Client: I have two sequences to work from. The target is the signal transduction histidine kinase LytS from Clostridium beijerinckii, or possibly one domain of it: MGSSHHHHHHSQGSMLNNMLITNEIKQHVDSSLDNFNQYILNGTPSKKESYNNEVILAKQKIGNLKKNSDDVNQYILRDLDNTLDSYIESSKNTISAYENKEGYVFYYDDFVAAKNIASYCDAYASTLMQNFLEANSIAYKELNRNSS
The binder is a nanobody, numbered straight along its chain: QVQLQESGGGLVQAGGSLRLSCAASGNISNIMISGWYRQAPGKERELVASITVLDVTNYADSVKGRFTISRDNAKNTVYLQMNSLKPEDTAVYYCAASLYVDVYTERLNEDDVRYWGQGTQVTVSS

In silico complex, binder last:
Amino acid sequence: MGSSHHHHHHSQGSMLNNMLITNEIKQHVDSSLDNFNQYILNGTPSKKESYNNEVILAKQKIGNLKKNSDDVNQYILRDLDNTLDSYIESSKNTISAYENKEGYVFYYDDFVAAKNIASYCDAYASTLMQNFLEANSIAYKELNRNSS
Amino acid sequence: QVQLQESGGGLVQAGGSLRLSCAASGNISNIMISGWYRQAPGKERELVASITVLDVTNYADSVKGRFTISRDNAKNTVYLQMNSLKPEDTAVYYCAASLYVDVYTERLNEDDVRYWGQGTQVTVSS
Repeated sequence: MGSSHHHHHHSQGSMLNNMLITNEIKQHVDSSLDNFNQYILNGTPSKKESYNNEVILAKQKIGNLKKNSDDVNQYILRDLDNTLDSYIESSKNTISAYENKEGYVFYYDDFVAAKNIASYCDAYASTLMQNFLEANSIAYKELNRNSS
Repeated sequence: QVQLQESGGGLVQAGGSLRLSCAASGNISNIMISGWYRQAPGKERELVASITVLDVTNYADSVKGRFTISRDNAKNTVYLQMNSLKPEDTAVYYCAASLYVDVYTERLNEDDVRYWGQGTQVTVSS
């Protein structure tokens, strides 16, 4: 096992950046869902494009957090990433059925599932936010203890 | 890490009621789904009820209509209200929690349970 590897650096700046990225992930998921709902309601092509772009951005920013997070947050990020994939699957199934002019009854379950699953994405992101907030608080206390 | 502490078990006559409590402490913001399992002598442990962080509940068929799972976020406590108790409900009841929720079923799976309580005995006499 030669464990000469360095542990992750936990600076206050690094924790604040991770909190910003986590908040952006929440915003991308929320915006994706809003555009998804509006597209199913109205069929406006720009809403479908915005839905897709927000999904891509959410996935990219999850990847960014995975590069800089400790082992505990890696498990949460994996579960968030998988949950986001489930949201994408349900929302794309809904969009496909809508575009094929299938009746609301046919895609209703996927439509409801997409909205519900997006809420679990928010729950996982909130867990990440709490973890980064706690880490930042600990780092702040260590700085104050050492600076006197 | 999370510590789970059950209370409210005991001896009750058939037709009676009990309320189990599971108080969680520690890093509880990570819990995505909680629930109650029970194990009667000579039987496999079974899910009784579960509740997600979004308050979606699931029940074993044998307890539907008689048991209610709920939670109080301010107290970090999950409750199991057990009404119309039967001798068949006699078991050790375990509080369980997971950091993961199956978003399609929204039901607690035993293999996903990260934290277990110590168990509390419920005995229903005829």
What does the site look like?

Consultant: The binder faces a helical surface of the target. Tyr75, Ile76, Ile117, Tyr120, Ala123 and Tyr124 offer greasy or aromatic contact, while Asp79, Glu89 and Glu134 add negative charge among polar residues such as Ser86, Thr127, Gln130 and Asn131. All three binder loops take part. In CDR1, Ser29 and Asn30 meet Thr127, and Met32 lies against Tyr124. In CDR2, Thr52 and Leu54 reach Tyr120. In CDR3, Tyr100 sits by Asp79, Val101 and Val103 touch Tyr120, Tyr104 covers Ser86 and Ile117, and Glu106 hydrogen-bonds to Tyr120. These structures are computed models, and whether a mutation helps, harms or spares binding is likewise a computed judgement, not a measurement.

Client: Take the CDR3 double mutant, Y100V with V101Y. What happens to predicted affinity?

Consultant: Predicted affinity falls, and by a lot, so the working design stays as it is. Tyr100 lies against the target's Asp79, while Val101 touches Tyr120 and its backbone hydrogen-bonds to Tyr124. The mutant has no reliable modelled pose, so its new contacts can't be read. A bulky Tyr may not fit where the small Val101 sat, but the pair doesn't show which mutation does the damage.

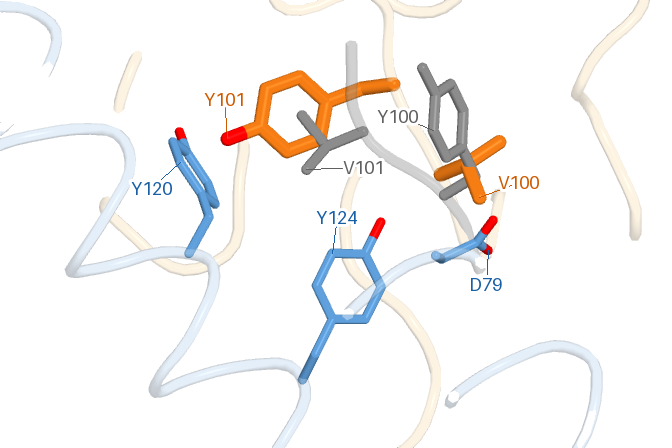
Y100V and V101Y laid onto the earlier design's pose, near target residues Asp79, Tyr120 and Tyr124, with old side chains gray, new ones orange and the target's residues blue. Throughout, dashed lines are the polar contacts of just the one model drawn; the discussion ignores those that don't recur across predictions.

Client: Next, Y104R, also in CDR3. How does it change binding?

Consultant: It is predicted to boost binding, and Y104R joins the working design. Tyr104 rests on the target's Ser86 and Ile117. Arg104 instead forms a salt bridge with Glu89 and a hydrogen bond to Ser90. The likely reason is charge: a positive side chain suits a negative Glu better than a neutral Tyr does.

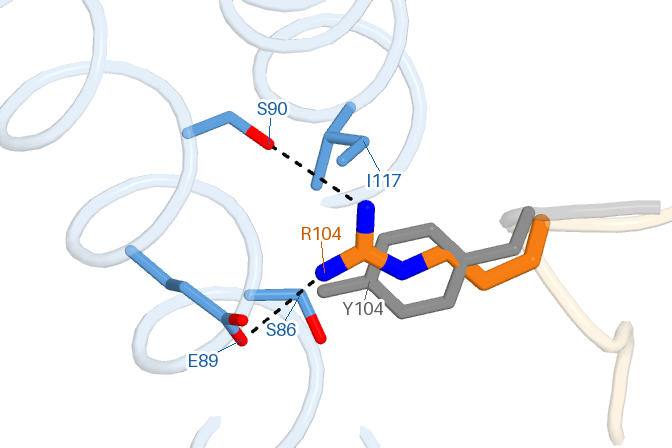
Y104R beside target residues Ser86, Glu89, Ser90 and Ile117.

Client: How's binding affected by Y100D?

Consultant: Negatively, according to the prediction, and the mutation is dropped. Tyr100 has the target's Asp79 as its neighbour, and Asp100 puts a second negative charge close to it. Repulsion between like charges probably accounts for the loss. Met32 picks up contact with Ala123, which evidently isn't enough to compensate.

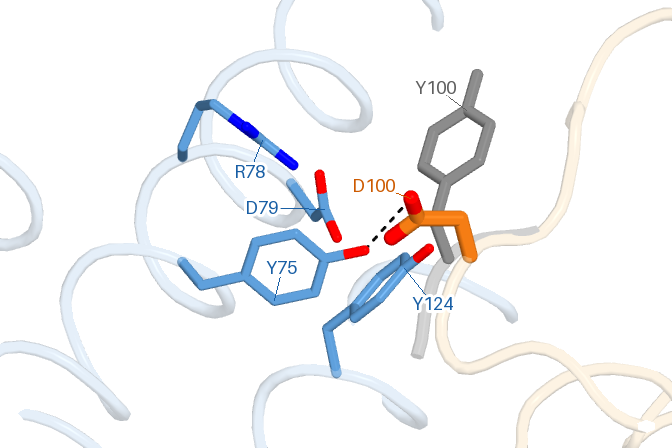
Y100D near target residues Tyr75, Arg78, Asp79 and Tyr124.

Client: If L54F were made in CDR2, would binding suffer?

Consultant: Yes, the model expects binding to suffer, so Leu54 stays. Leu54 covers the target's Ser119 and Tyr120. Phe54 keeps both and adds Ala123, and Met32 gains Tyr120 and Ala123, yet Thr52 loses its close contact with Tyr120. Perhaps the larger ring disturbs its surroundings, since more contact here doesn't mean a better prediction.

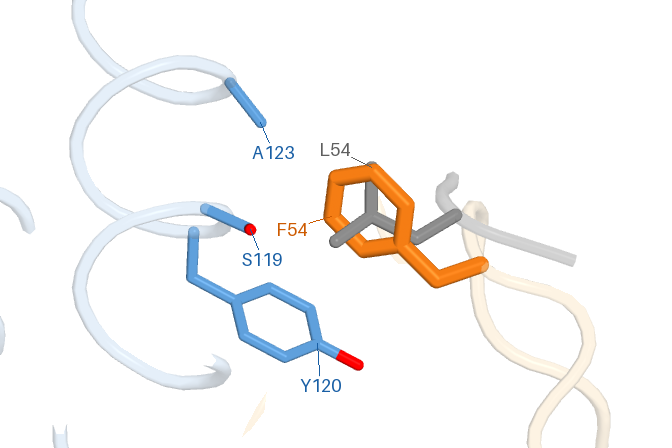
L54F against target residues Ser119, Tyr120 and Ala123.

Client: And a smaller side chain there, L54V: what change in predicted affinity?

Consultant: Predicted affinity holds steady, and the working design keeps Leu54. Val54 still touches the target's Ser119 and Tyr120, as Leu54 does, and Met32 gains contact with Tyr120 and Ala123. Both side chains are nonpolar and modest in size, which may be why the swap costs so little.

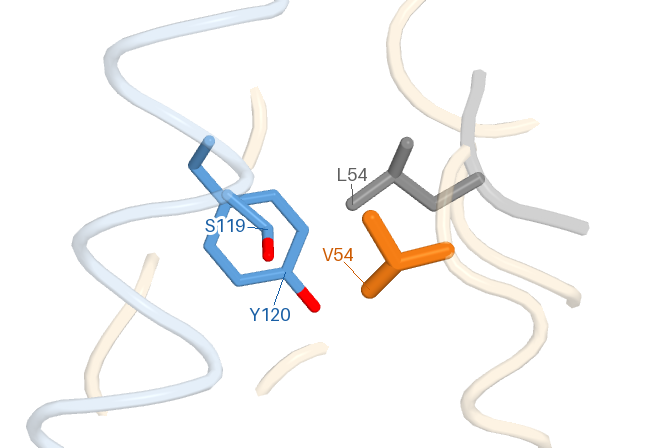
L54V against target residues Ser119 and Tyr120.

Client: Moving to CDR1, how does N30Q change binding?

Consultant: By prediction, it leaves binding about as it is, and Asn30 is retained. In the working design, Asn30 touches the target's Thr127 and hydrogen-bonds to Asn131. Gln30 keeps the first contact and loses the second, while Met32 gains Ala123. The hydrogen bond to Asn131 therefore seems to contribute little.

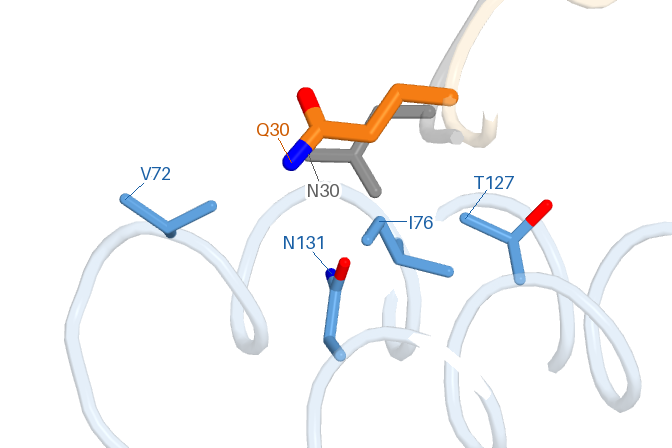
N30Q near target residues Val72, Ile76, Thr127 and Asn131.

Client: What about E106G, towards the end of CDR3? How's binding affected?

Consultant: Negatively, and the predicted loss is large, so Glu106 stays. It both touches the target's Tyr120 and hydrogen-bonds to it. Glycine has no side chain to do either job, which is the probable reason for the drop. The mutant's pose is too uncertain to show what replaces those contacts.

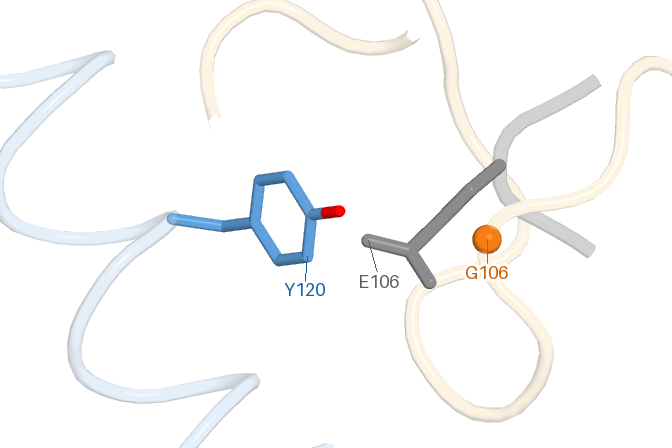
E106G beside target residue Tyr120.

Client: Thr52 in CDR2 also meets Tyr120. If T52Q were made, would binding suffer?

Consultant: Yes, severely, on the computed ranking, and the working design keeps Thr52. That residue hydrogen-bonds to the target's Tyr120 and lies against it. Gln is polar too, but longer, so a poor fit in this spot is a reasonable guess. The model can't place the mutant with confidence, which leaves that unconfirmed.

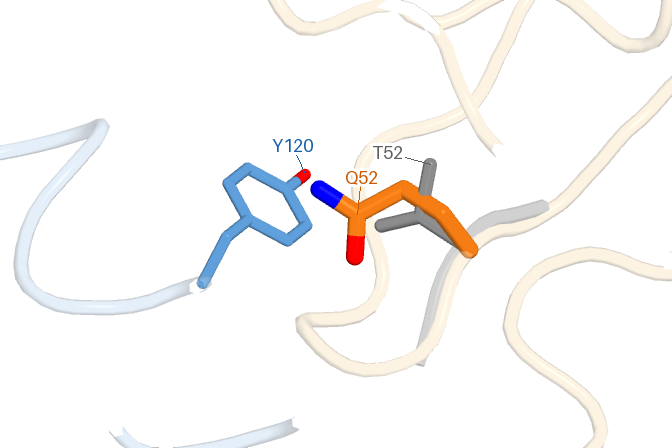
T52Q laid onto the earlier design's pose, beside target residue Tyr120.

Client: Back to position 100, with Y100N. What happens to predicted affinity?

Consultant: It holds roughly steady, so there is no reason to replace Tyr100. Tyr100 contacts the target's Asp79, whereas Asn100 makes only slight contact with Asp79 and Tyr124. Met32 gains Ala123. Asn is neutral, so it avoids the like-charge problem of Asp100, which fits the milder result.

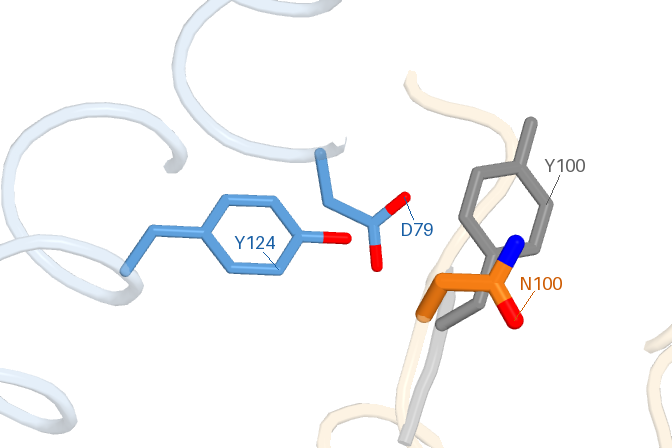
Y100N near target residues Asp79 and Tyr124.

Client: Now two CDR3 mutations together, L99V and V103I. How do they change binding?

Consultant: Together they are predicted to erode it badly, and neither is kept. Leu99 only grazes the target's Asp79 and Tyr124, while Val103 sits firmly against Ile117 and Tyr120. All four side chains involved are nonpolar, so a change in shape is likelier than a change in polarity to matter. With no dependable pose, the contacts can't say which mutation is responsible.

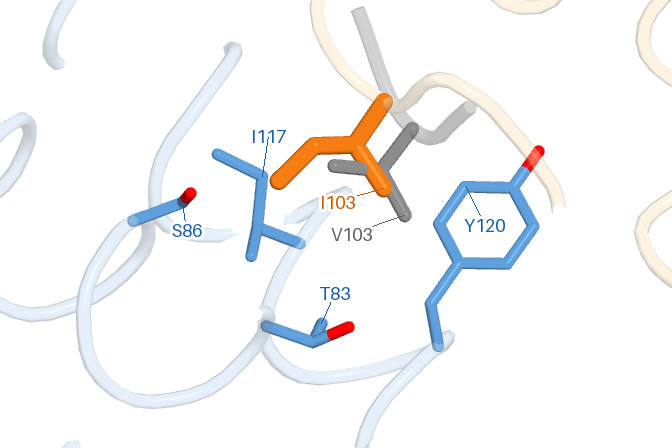
V103I near target residues Thr83, Ser86, Ile117 and Tyr120.

Client: How's binding affected by N30L in CDR1 combined with V101Y in CDR3?

Consultant: Negatively, with a large predicted loss, and the working design is unchanged. Asn30 contacts the target's Thr127 and hydrogen-bonds to Asn131. Val101 touches Tyr120, and its backbone hydrogen-bonds to Tyr124. This is the second pair containing V101Y to fall far, so the added bulk at 101 is a suspect, though N30L can't be cleared from this mutant. Its pose isn't trustworthy either.

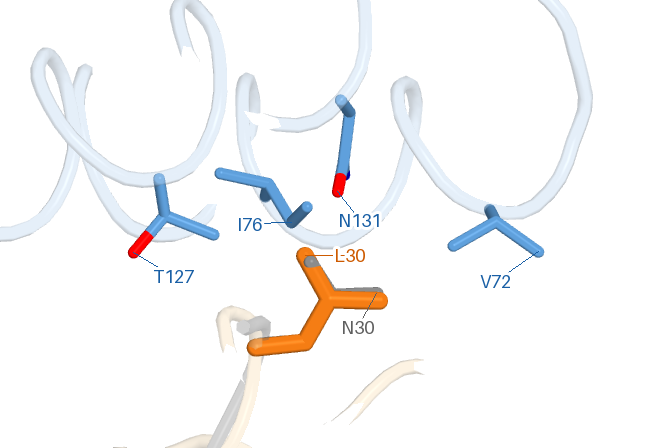
N30L laid onto the earlier design's pose, near target residues Val72, Ile76, Thr127 and Asn131.

Client: If V101L were made by itself, would binding suffer?

Consultant: Yes, binding is expected to suffer greatly, so Val101 remains. The contacts don't explain it: Leu101 still touches the target's Tyr120 and keeps the backbone hydrogen bond to Tyr124. Met32 even gains Ala123, and Val103 gains Thr83. What the mutant does show, with no partner mutation to blame, is that position 101 tolerates even a modest enlargement poorly in these predictions.

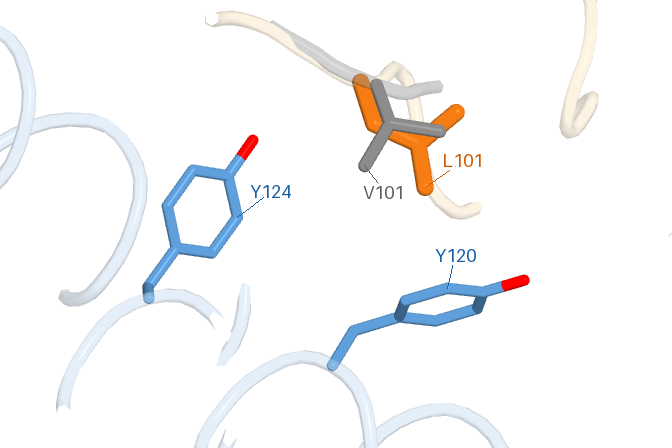
V101L near target residues Tyr120 and Tyr124.

Client: Consider S29Y with N30L, neighbours in CDR1. What change in predicted affinity?

Consultant: Predicted affinity rises, and both mutations enter the working design. Tyr29 keeps Ser29's backbone hydrogen bond to the target's Thr127, its hydrogen bond to Asn131 and its contact with Gln130, then adds contact with Asn131 and Glu134. Leu30 gives up Asn30's hydrogen bond to Asn131 and only lightly meets Ile76 and Thr127. Elsewhere, Leu99 gains Tyr75, and Arg104 gains a hydrogen bond to the backbone of Ser86. Tyr29's larger surface may drive the gain, but the two mutations aren't separated.

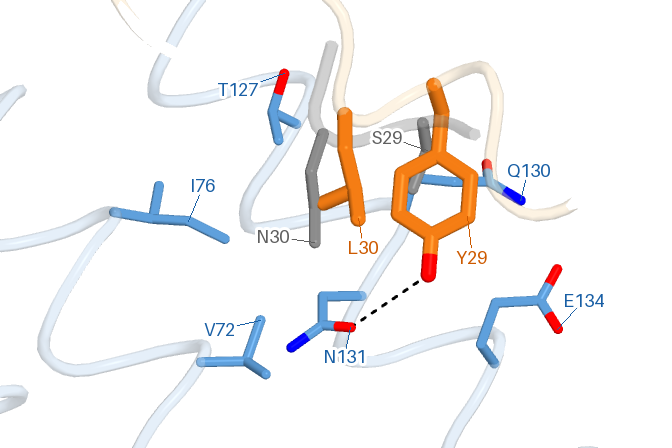
S29Y and N30L near target residues Val72, Ile76, Thr127, Gln130, Asn131 and Glu134.

Client: How would Y29S together with R104D change binding?

Consultant: It would erode binding heavily, by prediction, so Tyr29 and Arg104 both stay. Ser29 keeps the backbone hydrogen bond to the target's Thr127 and the contact with Gln130, but loses Asn131 and Glu134. Asp104 makes no steady contact, giving up the salt bridge with Glu89 and the hydrogen bonds to Ser90 and the backbone of Ser86. A negative side chain is a natural mismatch for Glu89, though the share owed to each mutation is unknown.

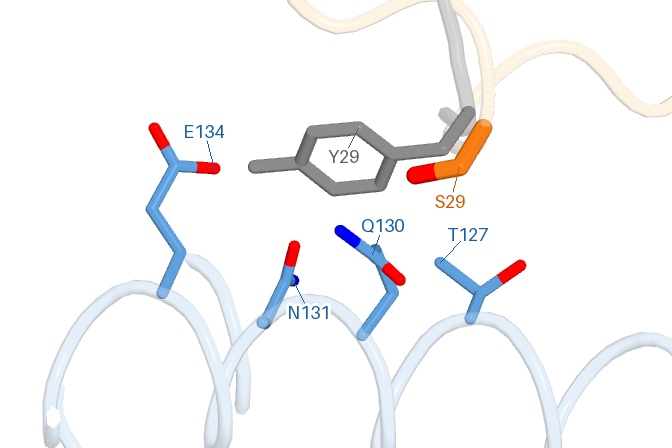
Y29S near target residues Thr127, Gln130, Asn131 and Glu134.

Client: How's binding affected by Y29R?

Consultant: Negatively, and the predicted drop is large, so Tyr29 holds its place. Arg29 gains a salt bridge with the target's Glu134 and keeps the hydrogen bonds to Thr127 and Asn131. Against that, Val53 loses Tyr120, Val101 loses Tyr124, and Arg104 loses its hydrogen bond to the backbone of Ser86. Those losses may outweigh the new charge pairing, but the contacts alone don't settle it.

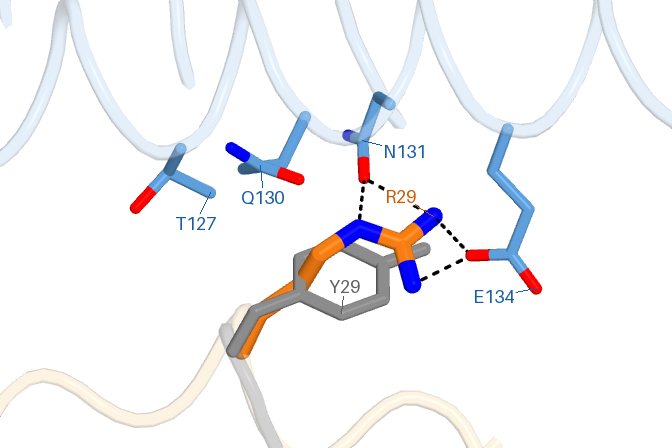
Y29R near target residues Thr127, Gln130, Asn131 and Glu134.

Client: If M32I in CDR1 and L99F in CDR3 were made together, would binding suffer?

Consultant: Yes, the prediction is that it would suffer greatly, and neither is carried forward. Met32 lies against the target's Tyr124, and Leu99 against Tyr75. The replacements are also nonpolar but differently shaped, so a worse fit is plausible. No clear pose emerges, and the blame can't be divided between them.

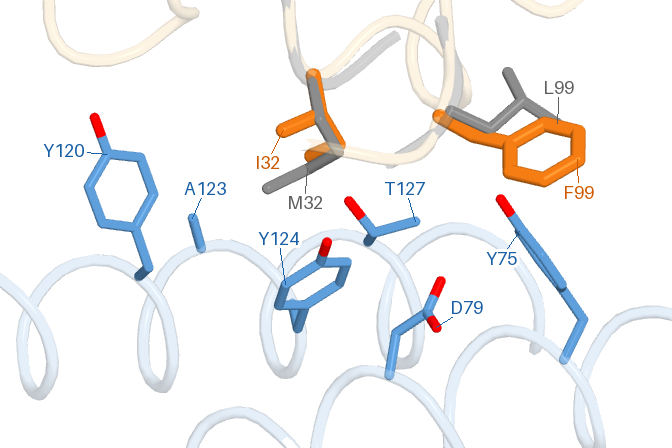
L99F and M32I laid onto the earlier design's pose, near target residues Tyr75, Asp79, Tyr120, Ala123, Tyr124 and Thr127.

Client: Position 100 again, this time Y100R. What happens to predicted affinity?

Consultant: It rises, and the working design takes up Y100R. Tyr100 by now has only slight contact with the target's Tyr75, Asp79 and Tyr124. Arg100 forms a salt bridge with Asp79, and Met32 gains Ala123. Opposite charges attract, which fits the whole set at this position: Asp is worse, Asn about level, Arg better.

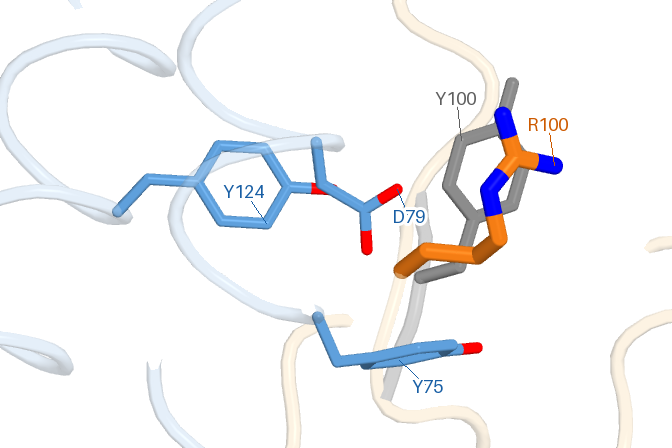
Y100R near target residues Tyr75, Asp79 and Tyr124.

Client: And N109S, further along CDR3: how does it change binding?

Consultant: It leaves predicted binding much as it is, so Asn109 stays. Neither Asn109 nor Ser109 makes steady contact with the target, which probably explains the indifference.

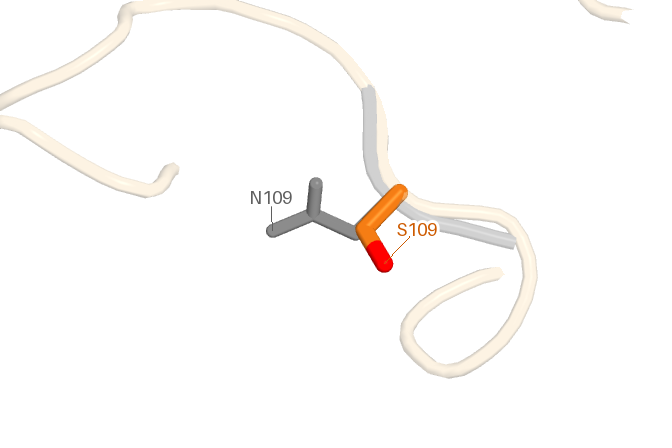
N109S, with no target residue close enough to be drawn.

Client: Which design comes out best overall, then?

Consultant: The one carrying S29Y, N30L, Y100R and Y104R, which is predicted to bind far better than the starting nanobody. Its modelled interface is confident, though real binding remains untested. The final sequence is: QVQLQESGGGLVQAGGSLRLSCAASGNIYLIMISGWYRQAPGKERELVASITVLDVTNYADSVKGRFTISRDNAKNTVYLQMNSLKPEDTAVYYCAASLRVDVRTERLNEDDVRYWGQGTQVTVSS

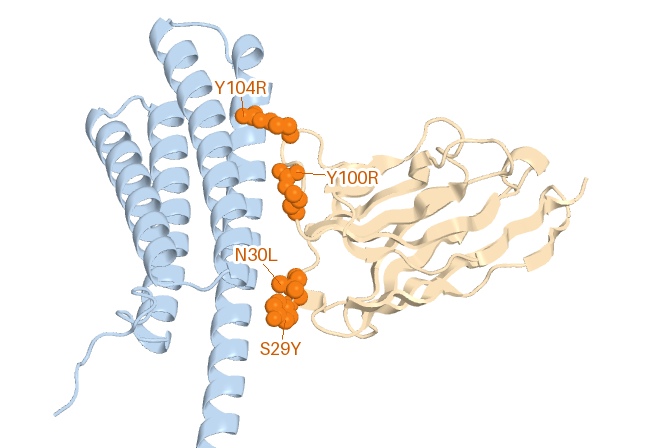
The whole final complex, with the target pale blue, the binder pale orange and the side chains that differ from the start shown as orange spheres.

Client: So what does this target want from a binder?

Consultant: The predictions favor positive charge in CDR3 where the target is negative: Arg100 facing Asp79 and Arg104 facing Glu89. Asp at 100 is worse, and Asp at 104 falls far in a pair with Y29S, so negative charge is best avoided at the first and probably at the second.

Around Tyr120, they favor keeping compact, well-fitted side chains. Thr52 and Glu106 both hydrogen-bond to it, and T52Q and E106G each cost a great deal. Position 54 accepts Leu or Val but does worse with Phe. Val101 should stay: Leu alone is far worse, and Tyr is far worse in both pairs that include it. Met32, Leu99 and Val103 supply nonpolar contact and are best left alone, though they are tested only in pairs.

At 29, Tyr looks best, spreading over Gln130, Asn131 and Glu134. Its gain arrives with N30L, so the credit is shared, but Arg there is far worse despite its salt bridge with Glu134. Position 30 seems less demanding, as Gln matches Asn, and Leu's own effect is unresolved. Asn109 sits away from the target and can become Ser at little predicted cost.

The broader lesson is that a new contact isn't automatically a gain. L54F, V101L and Y29R all add some and still rank lower, so a new side chain has to suit its neighbours as well as its partner on the target.